The target was an ADP-ribosyl-(dinitrogen reductase) hydrolase from a Halothiobacillaceae bacterium.

Target sequence (residues named without a prefix): MELLISQRIKEKLLAKTPPVHEDEIAQCFANRSGKFLIDLRAEHQTDPATRWFIAETNAGRQLKVIFVPTEDGIRIKSAYDPEPAAVRLYYDKAFN

Starting antibody Fv (heavy chain H: and light chain L:, each numbered sequentially): VH: QVQLQESGPGLVKPSETLSLTCAVSGYSITSLGYVGWIRQPPGKGLEWIGSIDSNGRTNYNPSLKSRVTISVDTSKNQFSLKLSSVTAADTAVYYCAGGKYFLFSFKNWGQGTLVTVSS VL: QSVLTQPPSVSAAPGQKVTISCSGSSSNIGYNYVSWYQQLPGTAPKRLIYDSSKRESGIPDRFSGSKSGTSATLGITGLQTGDEADYYCGTENINEIIVFGGGTKLEIK

In silico complex, binder last:
């Protein structure tokens, strides 16, 4: 699995508190059990649509990961510790 | 580089289970993003049966879901298809196929194997 | 019936151009990239186009793909007798279901 992360996005990820590392994002893709979801409110969205999911790193850290899929790899838009409401939404929509 | 090869019985009796294996060579099956099964009845178009991702998560064609199981054996670098309760309508060429990341694009295809359902 | 609609056949003379349409909806073509597959007689499908417009390695530039709204188009210029095949569009819909077009037979006359 190839993660495509621009320099600007790498800087934003490392600026998170705590920092989000590239291997943590890869672990989240490997540990995913729910569906990928899209934000339907993004009417000017990318082609293909931007997707997101919530999963745990191997250390148990929950991350919300936001990405655009391509054949050449997965373009990472963001990743961060989710708010509790986003976690509830994800488990309501991505497993049902 | 990547090669997929279907194997299994070419003749299956009605009401029995169609069982096929796809052997993957030149690549570890755990490094593929998605692998799946597509069938083509003689003279007809392509029909997706189902797929399994690198996490073991399966998705099946809703029209076949009640009868389909797809699984992976990483120790043998193989994945399999079981289709239960077959009828003559299940007669088709069966392909295994795979891609790196997503289901919408199948870069690597096996040669296909004809399975005939007949008594 | 196929979820994605393609013409059953198209035909043209050698050296000419054809387009093959693939019509879907906001939940499939409008949601995701489109791939195109060539199936020569008696063979497995071969991917020609991925990510709606990118050619596979080794595919000549006379093959092209495009997507607009809920429709996709495969263009083939400089037609050769070896292009005679069935052509399928395919994509993944919003529910992670793979859908194909019904296929288009290209006849070189």
């Amino acid at each position: 699995m190839e993660l495509l992360i621009s320099q600007r996005i790498k800087e934003k990820l490392l600026a998170k508190t705590p920092p989000v590392h590239e291997d943590e994002i890869a672990q989240c893709f490997a540990n995913r059990s729910g569906k990928f979801l899209i934000d339907l409110r993004a009417e000017h969205q990318t082609d293909p649509a931007t997707r997101w999911f919530i999963a745990e790193t191997n250390a148990g850290r929950q991350l919300k990961v936001i990405f655009v899929p391509t054949e050449d790899g997965i373009r990472i838009k963001s990743a961060y510790d989710p708010e509790p409401a986003a976690v509830r939404l994800y488990y309501d929509k991505a497993f049902n | 580089q990547v090669q997929l090869q279907e194997s299994g019985p070419g003749l299956v009796k009605p009401s029995e289970t169609l069982s096929l294996t796809c052997a993957v060579s030149g690549y570890s099956i755990t490094s593929l993003g998605y692998v799946g099964w597509i069938r083509q009845p003689p003279g007809k178009g392509l029909e997706w049966i189902g797929s399994i991702d690198s996490n073991g998560r399966t998705n099946y064609n809703p029209s076949l879901k009640s009868r389909v199981t797809i699984s992976v054996d990483t120790s043998k670098n193989q994945f399999s298809l079981k289709l239960s309760s077959v009828t003559a309508a299940d007669t088709a060429v069966y392909y295994c196929a795979g891609g790196k990341y997503f289901l919408f694009s199948f870069k690597n295809w096996g040669q296909g194997t004809l399975v005939t359902v007949s008594s | 019936q196929s979820v994605l609609t393609q013409p059953p056949s198209v035909s043209a003379a050698p050296g000419q151009k054809v387009t093959i349409s693939c019509s879907g909806s906001s939940s499939n073509i409008g949601y995701n990239y489109v791939s195109w597959y060539q199936q020569l007689p008696g063979t497995a499908p071969k991917r020609l186009i991925y990510d709606s417009s990118k050619r596979e390695s080794g595919i000549p530039d006379r093959f092209s793909g495009s997507k607009s709204g809920t429709s996709a188009t495969l263009g083939i210029t400089g037609l050769q007798t070896g292009d005679e095949a069935d052509y399928y569009c395919g994509t993944e819909n919003i529910n992670e279901i793979i859908v194909f077009g019904g296929g288009t037979k290209l006849e070189i006359k």

Every structure here was modelled, and every verdict on binding is a prediction from those models, not a measurement.

The first candidate combined L:Y31->R, L:Y33->L and L:N95->L, and was a better predicted binder than the starting design. In CDR-L1, L:R31 kept the main-chain hydrogen bond to target A49 and traded a bond to R51 for bonds to the backbone of D39 and T46, a role suited to arginine's long reach. L:L33 still lay against P48 and T70 but lost the tyrosine's bond to D47, while L:L95 in CDR-L3 found no lasting partner. All three mutations were carried forward as the parent, the design on which further candidates were built.

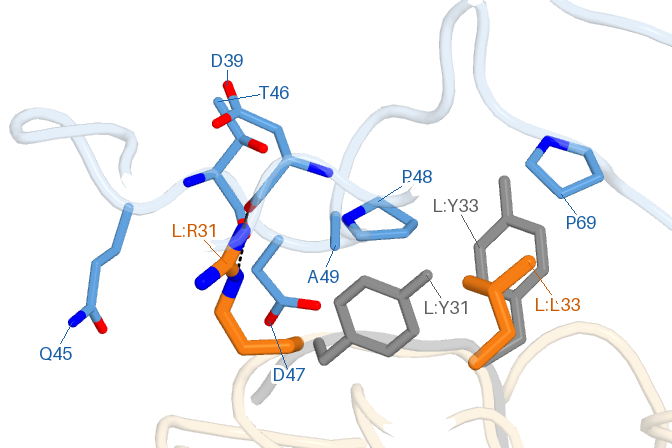
L:Y31->R and L:Y33->L near target D39, T46, P48 and A49, with old side chains gray, new ones orange and target residues blue. Dashes in these pictures mark polar contacts in a single prediction; some don't hold up in repeat predictions, and the text doesn't count them.

L:R31->I with L:I94->D left predicted binding about the same. Isoleucine gave up the bonds to D39 and T46 but leaned on I38 and kept the main-chain bond to A49, which suggests that the arginine's extra bonds were replaceable. L:D94 lost the contact with L40 and only grazed I38. The parent stayed.

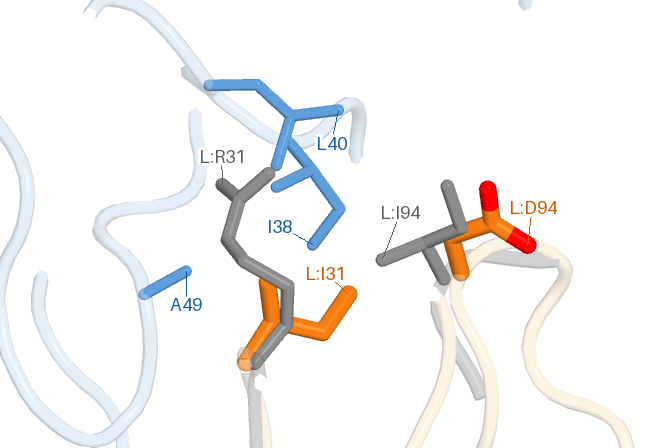
L:R31->I and L:I94->D beside target I38, L40 and A49.

Together, H:F102->Y, L:L33->F and L:E96->R were computed to be strongly unfavorable. No reliable complex emerged, so only the parent's contacts offered clues. H:F102 in CDR-H3 had sat among F36, F67, P69 and I74, where a hydroxyl may be hard to bury. L:E96 had formed a salt bridge with R51, which an arginine would be expected to repel.

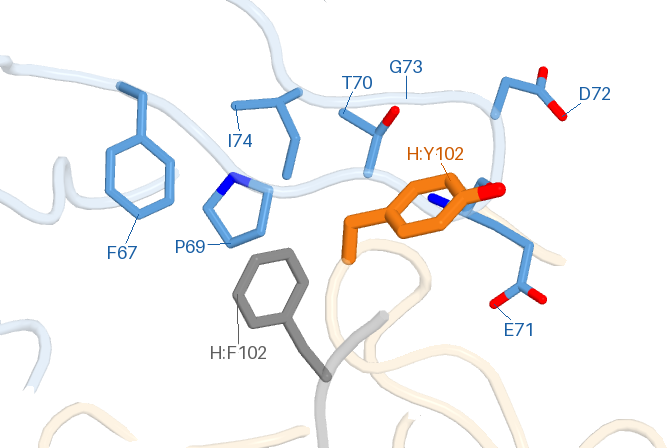
H:F102->Y laid onto the parent's pose, near target F67, P69 and I74.

Two CDR-H3 mutations, H:Y101->F and H:S105->G, gave a far poorer predicted binder that could not be placed with confidence. The tyrosine had rested against M1, E71 and G73, while the serine had merely brushed E71. Losing the hydroxyls or loosening the loop with glycine might have been responsible.

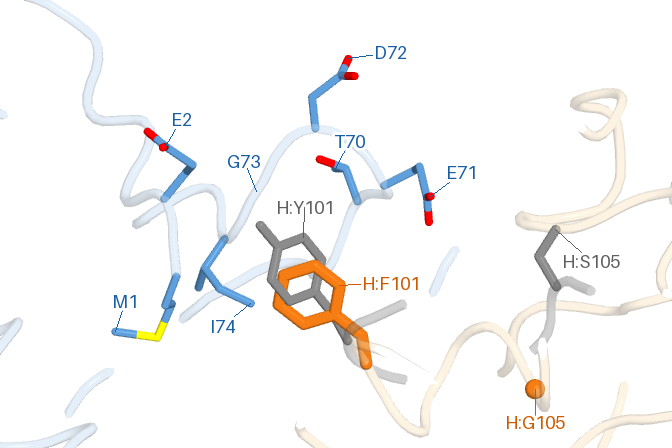
H:Y101->F and H:S105->G with target M1, E2, E71 and G73.

The candidate carrying L:I29->P and L:N93->I was less likely to bind, by the model. The old residues had made only glancing contact with D47 and I38, respectively, and neither replacement engaged the target. The pose shifted, giving H:K107 a salt bridge to E71 while L:R31 lost its hold on D39, Q45 and T46. Proline may have reshaped CDR-L1.

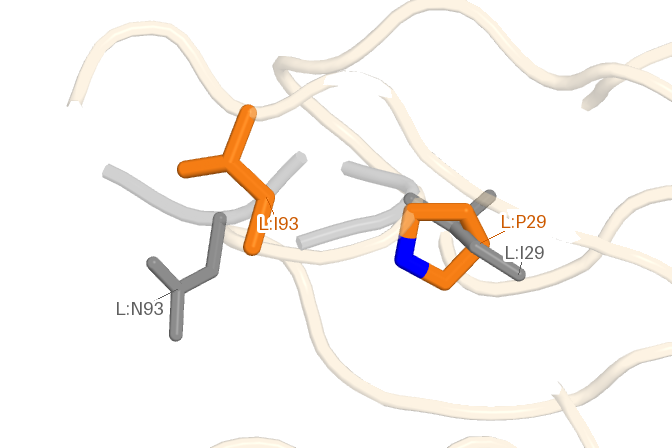
L:I29->P and L:N93->I, with no target residue close enough to draw.

H:S105->N, L:R31->F and L:D51->S were predicted to destabilize the complex severely, and left no trustworthy pose. In the parent, L:D51 of CDR-L2 had lain against T70 and E71 and hydrogen-bonded to the E71 backbone. Serine may have been too short for that role, and phenylalanine could not supply the arginine's side-chain bonds.

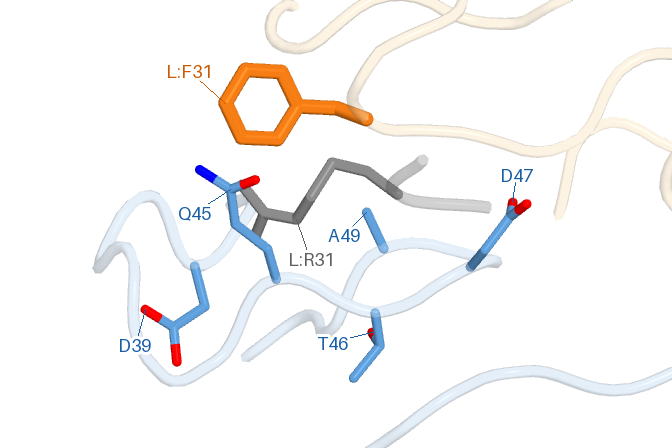
L:R31->F near target D39, Q45, T46 and A49.

With H:F104->N, L:S26->T and L:R31->K, the model found binding far less likely and settled on no clear arrangement. H:F104 had covered P69, a nonpolar contact for which asparagine is poorly suited, and lysine has fewer hydrogen-bond donors than arginine. Either seemed a likelier cause than the mutation at L:S26, which had not engaged the target.

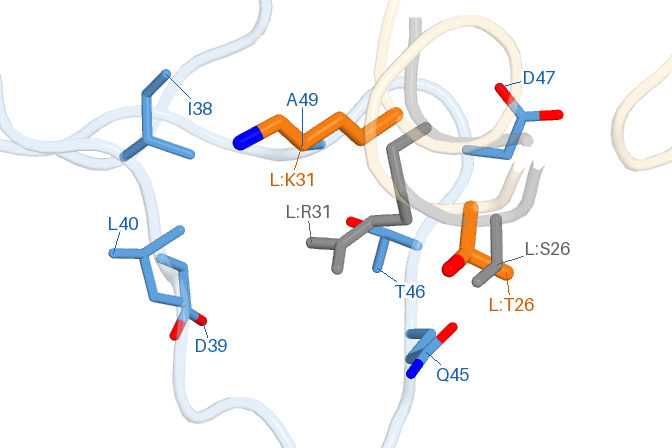
L:R31->K and L:S26->T laid onto the parent's pose, with target D39, T46 and A49.

Pairing H:Y101->F with the framework mutation L:Y50->H was computed to be unfavorable. H:F101 left M1, E71 and G73 for F36, while L:H50 stayed against E71 but lost the hydrogen bond to D72. L:R31 also released D39, Q45 and T46. The two tyrosines may have helped position the binder around E71.

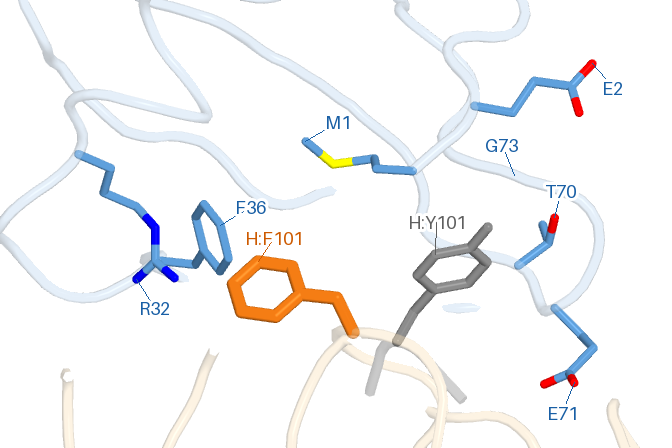
H:Y101->F among target M1, F36, E71 and G73.

H:N59->Y and L:I94->S were predicted to stabilize the complex. In CDR-H2, the longer H:Y59 reached R32 with a hydrogen bond where asparagine had had no partner. L:S94 gave up the contact with L40, L:R31 moved from D39, Q45 and T46 onto I38, and L:L33 added D47. The gain could have come from the new bond or from this resettling of the light chain. This candidate became the parent.

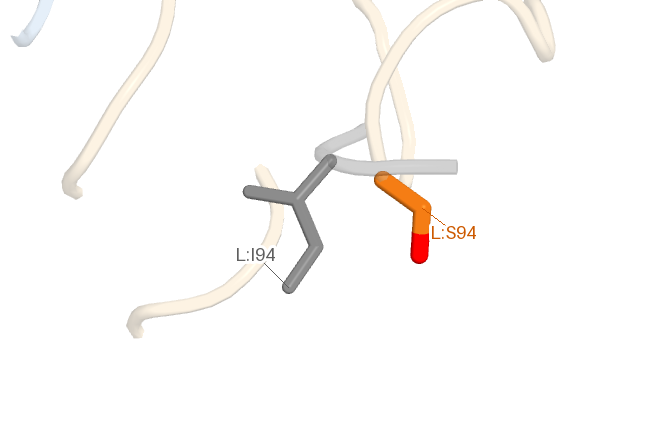
L:I94->S, with no target residue near enough to show.

H:K100->A plus H:Y101->G made a much poorer predicted binder than the new parent. The lysine's hydrogen bond to the E71 backbone and the tyrosine's packing against M1 dwindled to faint contacts, and the light chain lost some packing on I38 and D47. These small residues probably left CDR-H3 too little surface to meet the target.

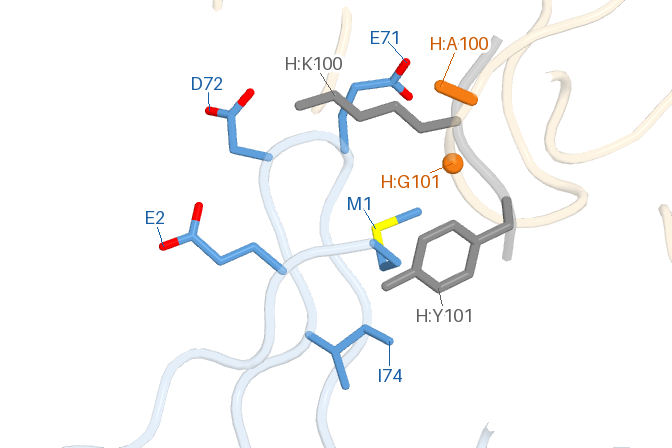
H:K100->A and H:Y101->G near target M1, E2 and E71.

The combination of H:N55->V, H:Y101->I and L:E92->W was computed to be roughly neutral. H:I101 preserved the contact with M1, and position H:55 remained marginal. L:W92 exchanged a salt bridge with R51 for packing against F36, R51 and P69, and H:R57 gained bonds to the backbone of F29 and A30. However, L:L95 came away from F36, L37 and I38, which it covered in this parent. Gains and losses may have cancelled, and the parent was retained.

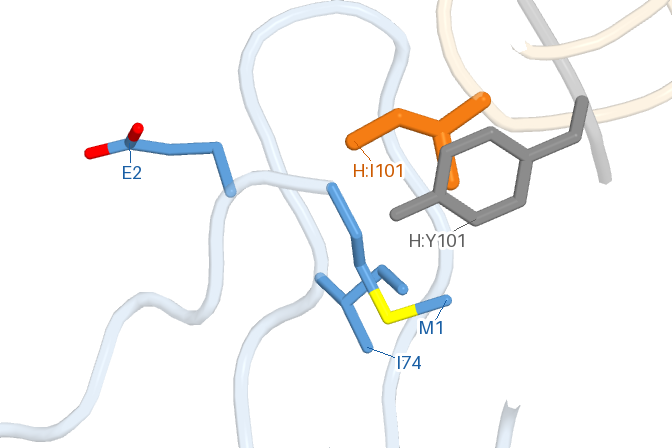
H:Y101->I beside target M1, E2 and I74.

After H:D53->V, H:Y59->F and L:D51->V, binding was far less likely, by the model, and the binder's placement was uncertain. The mutations removed the hydroxyl at H:59, a position that had bonded to R32, along with a nearby negative charge and the aspartate that had bonded to the E71 backbone. Nonpolar side chains probably suited these polar sites badly.

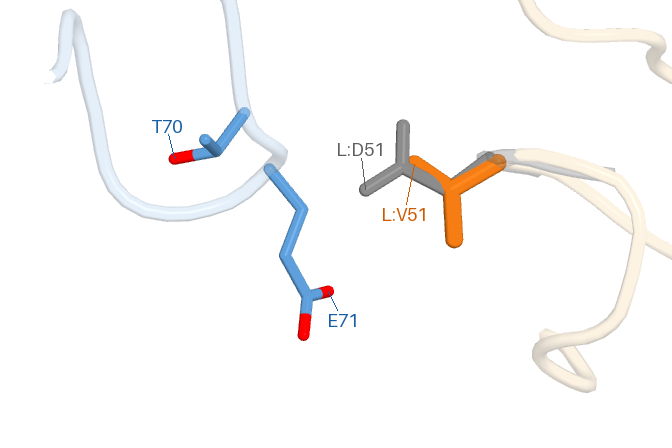
L:D51->V next to target T70 and E71.

H:K100->T, L:L33->Q and H:L103->A were computed to be highly unfavorable. H:T100 still hydrogen-bonded to E71, and L:Q33 added a bond to the D47 backbone while staying against D47 and P48. H:A103 lost only a slight contact with E71. These local changes did not explain so large a drop, though the departure of L:L95 from F36, L37 and I38 may have contributed.

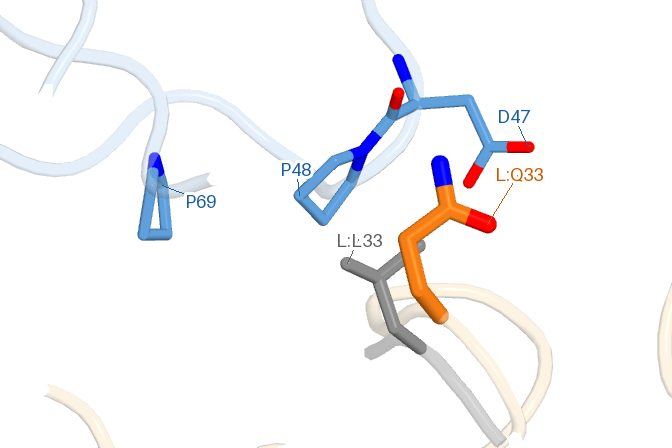
L:L33->Q with target D47, P48 and P69.

A candidate with H:Y59->W, H:Y101->R and H:F102->I was predicted to destabilize the complex greatly. H:W59 lost the bond to R32, and H:R101 left M1 and brought its positive charge close to that same arginine, a likely source of repulsion. H:I102 retained much of the hydrophobic contact, including F36, P69 and I74, but L:L95 again slipped off F36, L37 and I38.

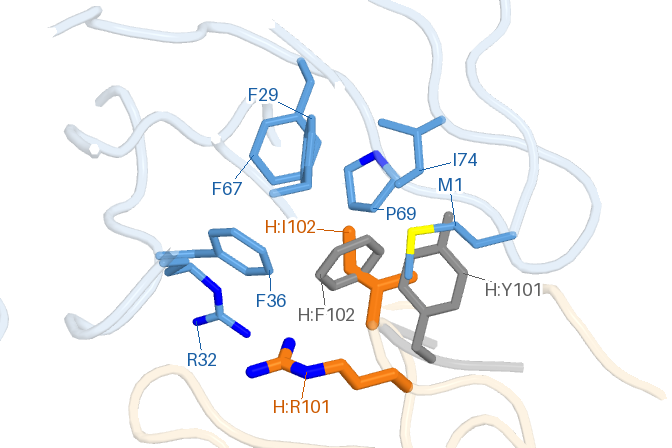
H:F102->I and H:Y101->R among target M1, R32, F36 and I74.

H:Y101->W with L:L95->Y yielded a poorer predicted binder. Tryptophan extended from M1 across F29, F36 and I74, but L:Y95 kept none of the leucine's contacts with F36, L37, I38 and R51, and H:Y59 lost its bond to R32. The added heavy-chain packing apparently did not make up for these losses.

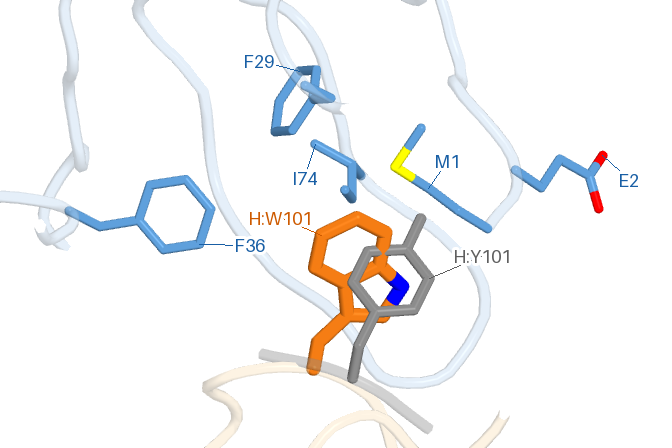
H:Y101->W near target M1, F29, F36 and I74.

L:S52->N, L:E92->G and L:I97->D made the design more likely to bind, by the model. L:N52 in CDR-L2 formed a hydrogen bond to D47 that serine had not made. L:G92 surrendered the salt bridge to R51, and position L:97 remained out of contact. In the heavy chain, H:N55 gained bonds to A30 and R32, while H:Y59 lost its bond to R32 and H:F102 left P69 and I74. The new polar contacts may have outweighed the losses, although no single mutation could be credited. All three were kept.

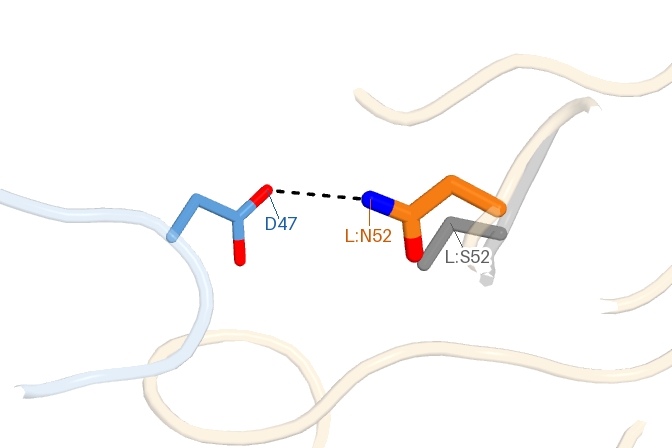
L:S52->N beside target D47.

That candidate was the best overall, a far better predicted binder than the start, with a confidently modelled interface. It carried H:N59->Y, L:Y31->R, L:Y33->L, L:S52->N, L:E92->G, L:I94->S, L:N95->L and L:I97->D.

Final sequence: VH: QVQLQESGPGLVKPSETLSLTCAVSGYSITSLGYVGWIRQPPGKGLEWIGSIDSNGRTYYNPSLKSRVTISVDTSKNQFSLKLSSVTAADTAVYYCAGGKYFLFSFKNWGQGTLVTVSS VL: QSVLTQPPSVSAAPGQKVTISCSGSSSNIGRNLVSWYQQLPGTAPKRLIYDNSKRESGIPDRFSGSKSGTSATLGITGLQTGDEADYYCGTGNSLEDIVFGGGTKLEIK

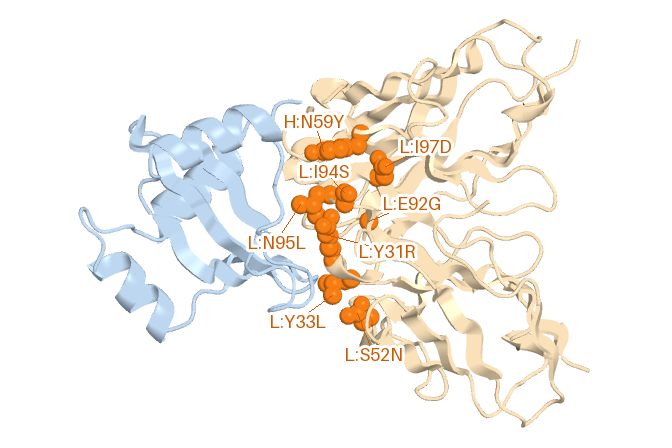
The whole final complex, with the target pale blue, the binder pale orange and side chains that differ from the start as orange spheres.

The predictions favored hydrophobic contact surrounded by polar anchors, though mutations always came in groups and each preference is an inference. CDR-H3 did best with large, uncharged side chains: H:Y101 against M1, H:F102 against F36, and H:L103 against P69, T70 and E71. Leucine suited L:95, over F36, L37 and I38, and L:33, against P48. At L:31, arginine and isoleucine both preserved the main-chain bond to A49, and arginine also reached E43 in the final model.

Around these contacts, the models favored complementary charges and hydrogen bonds. H:D53 and H:N55 met R32, L:E96 met K35, L:N52 and L:K67 met D47, and L:R47, L:D51 and L:K54 held the E71 and D72 loop.

The predictions argued against replacing L:D51, despite its acidic neighbours, and against glycine or arginine at H:101 or anything that displaced L:L95. Above all, they favored leaving CDR-H3 intact. Every candidate that altered it was a poorer predicted binder, except the one containing H:Y101->I, which only matched its parent.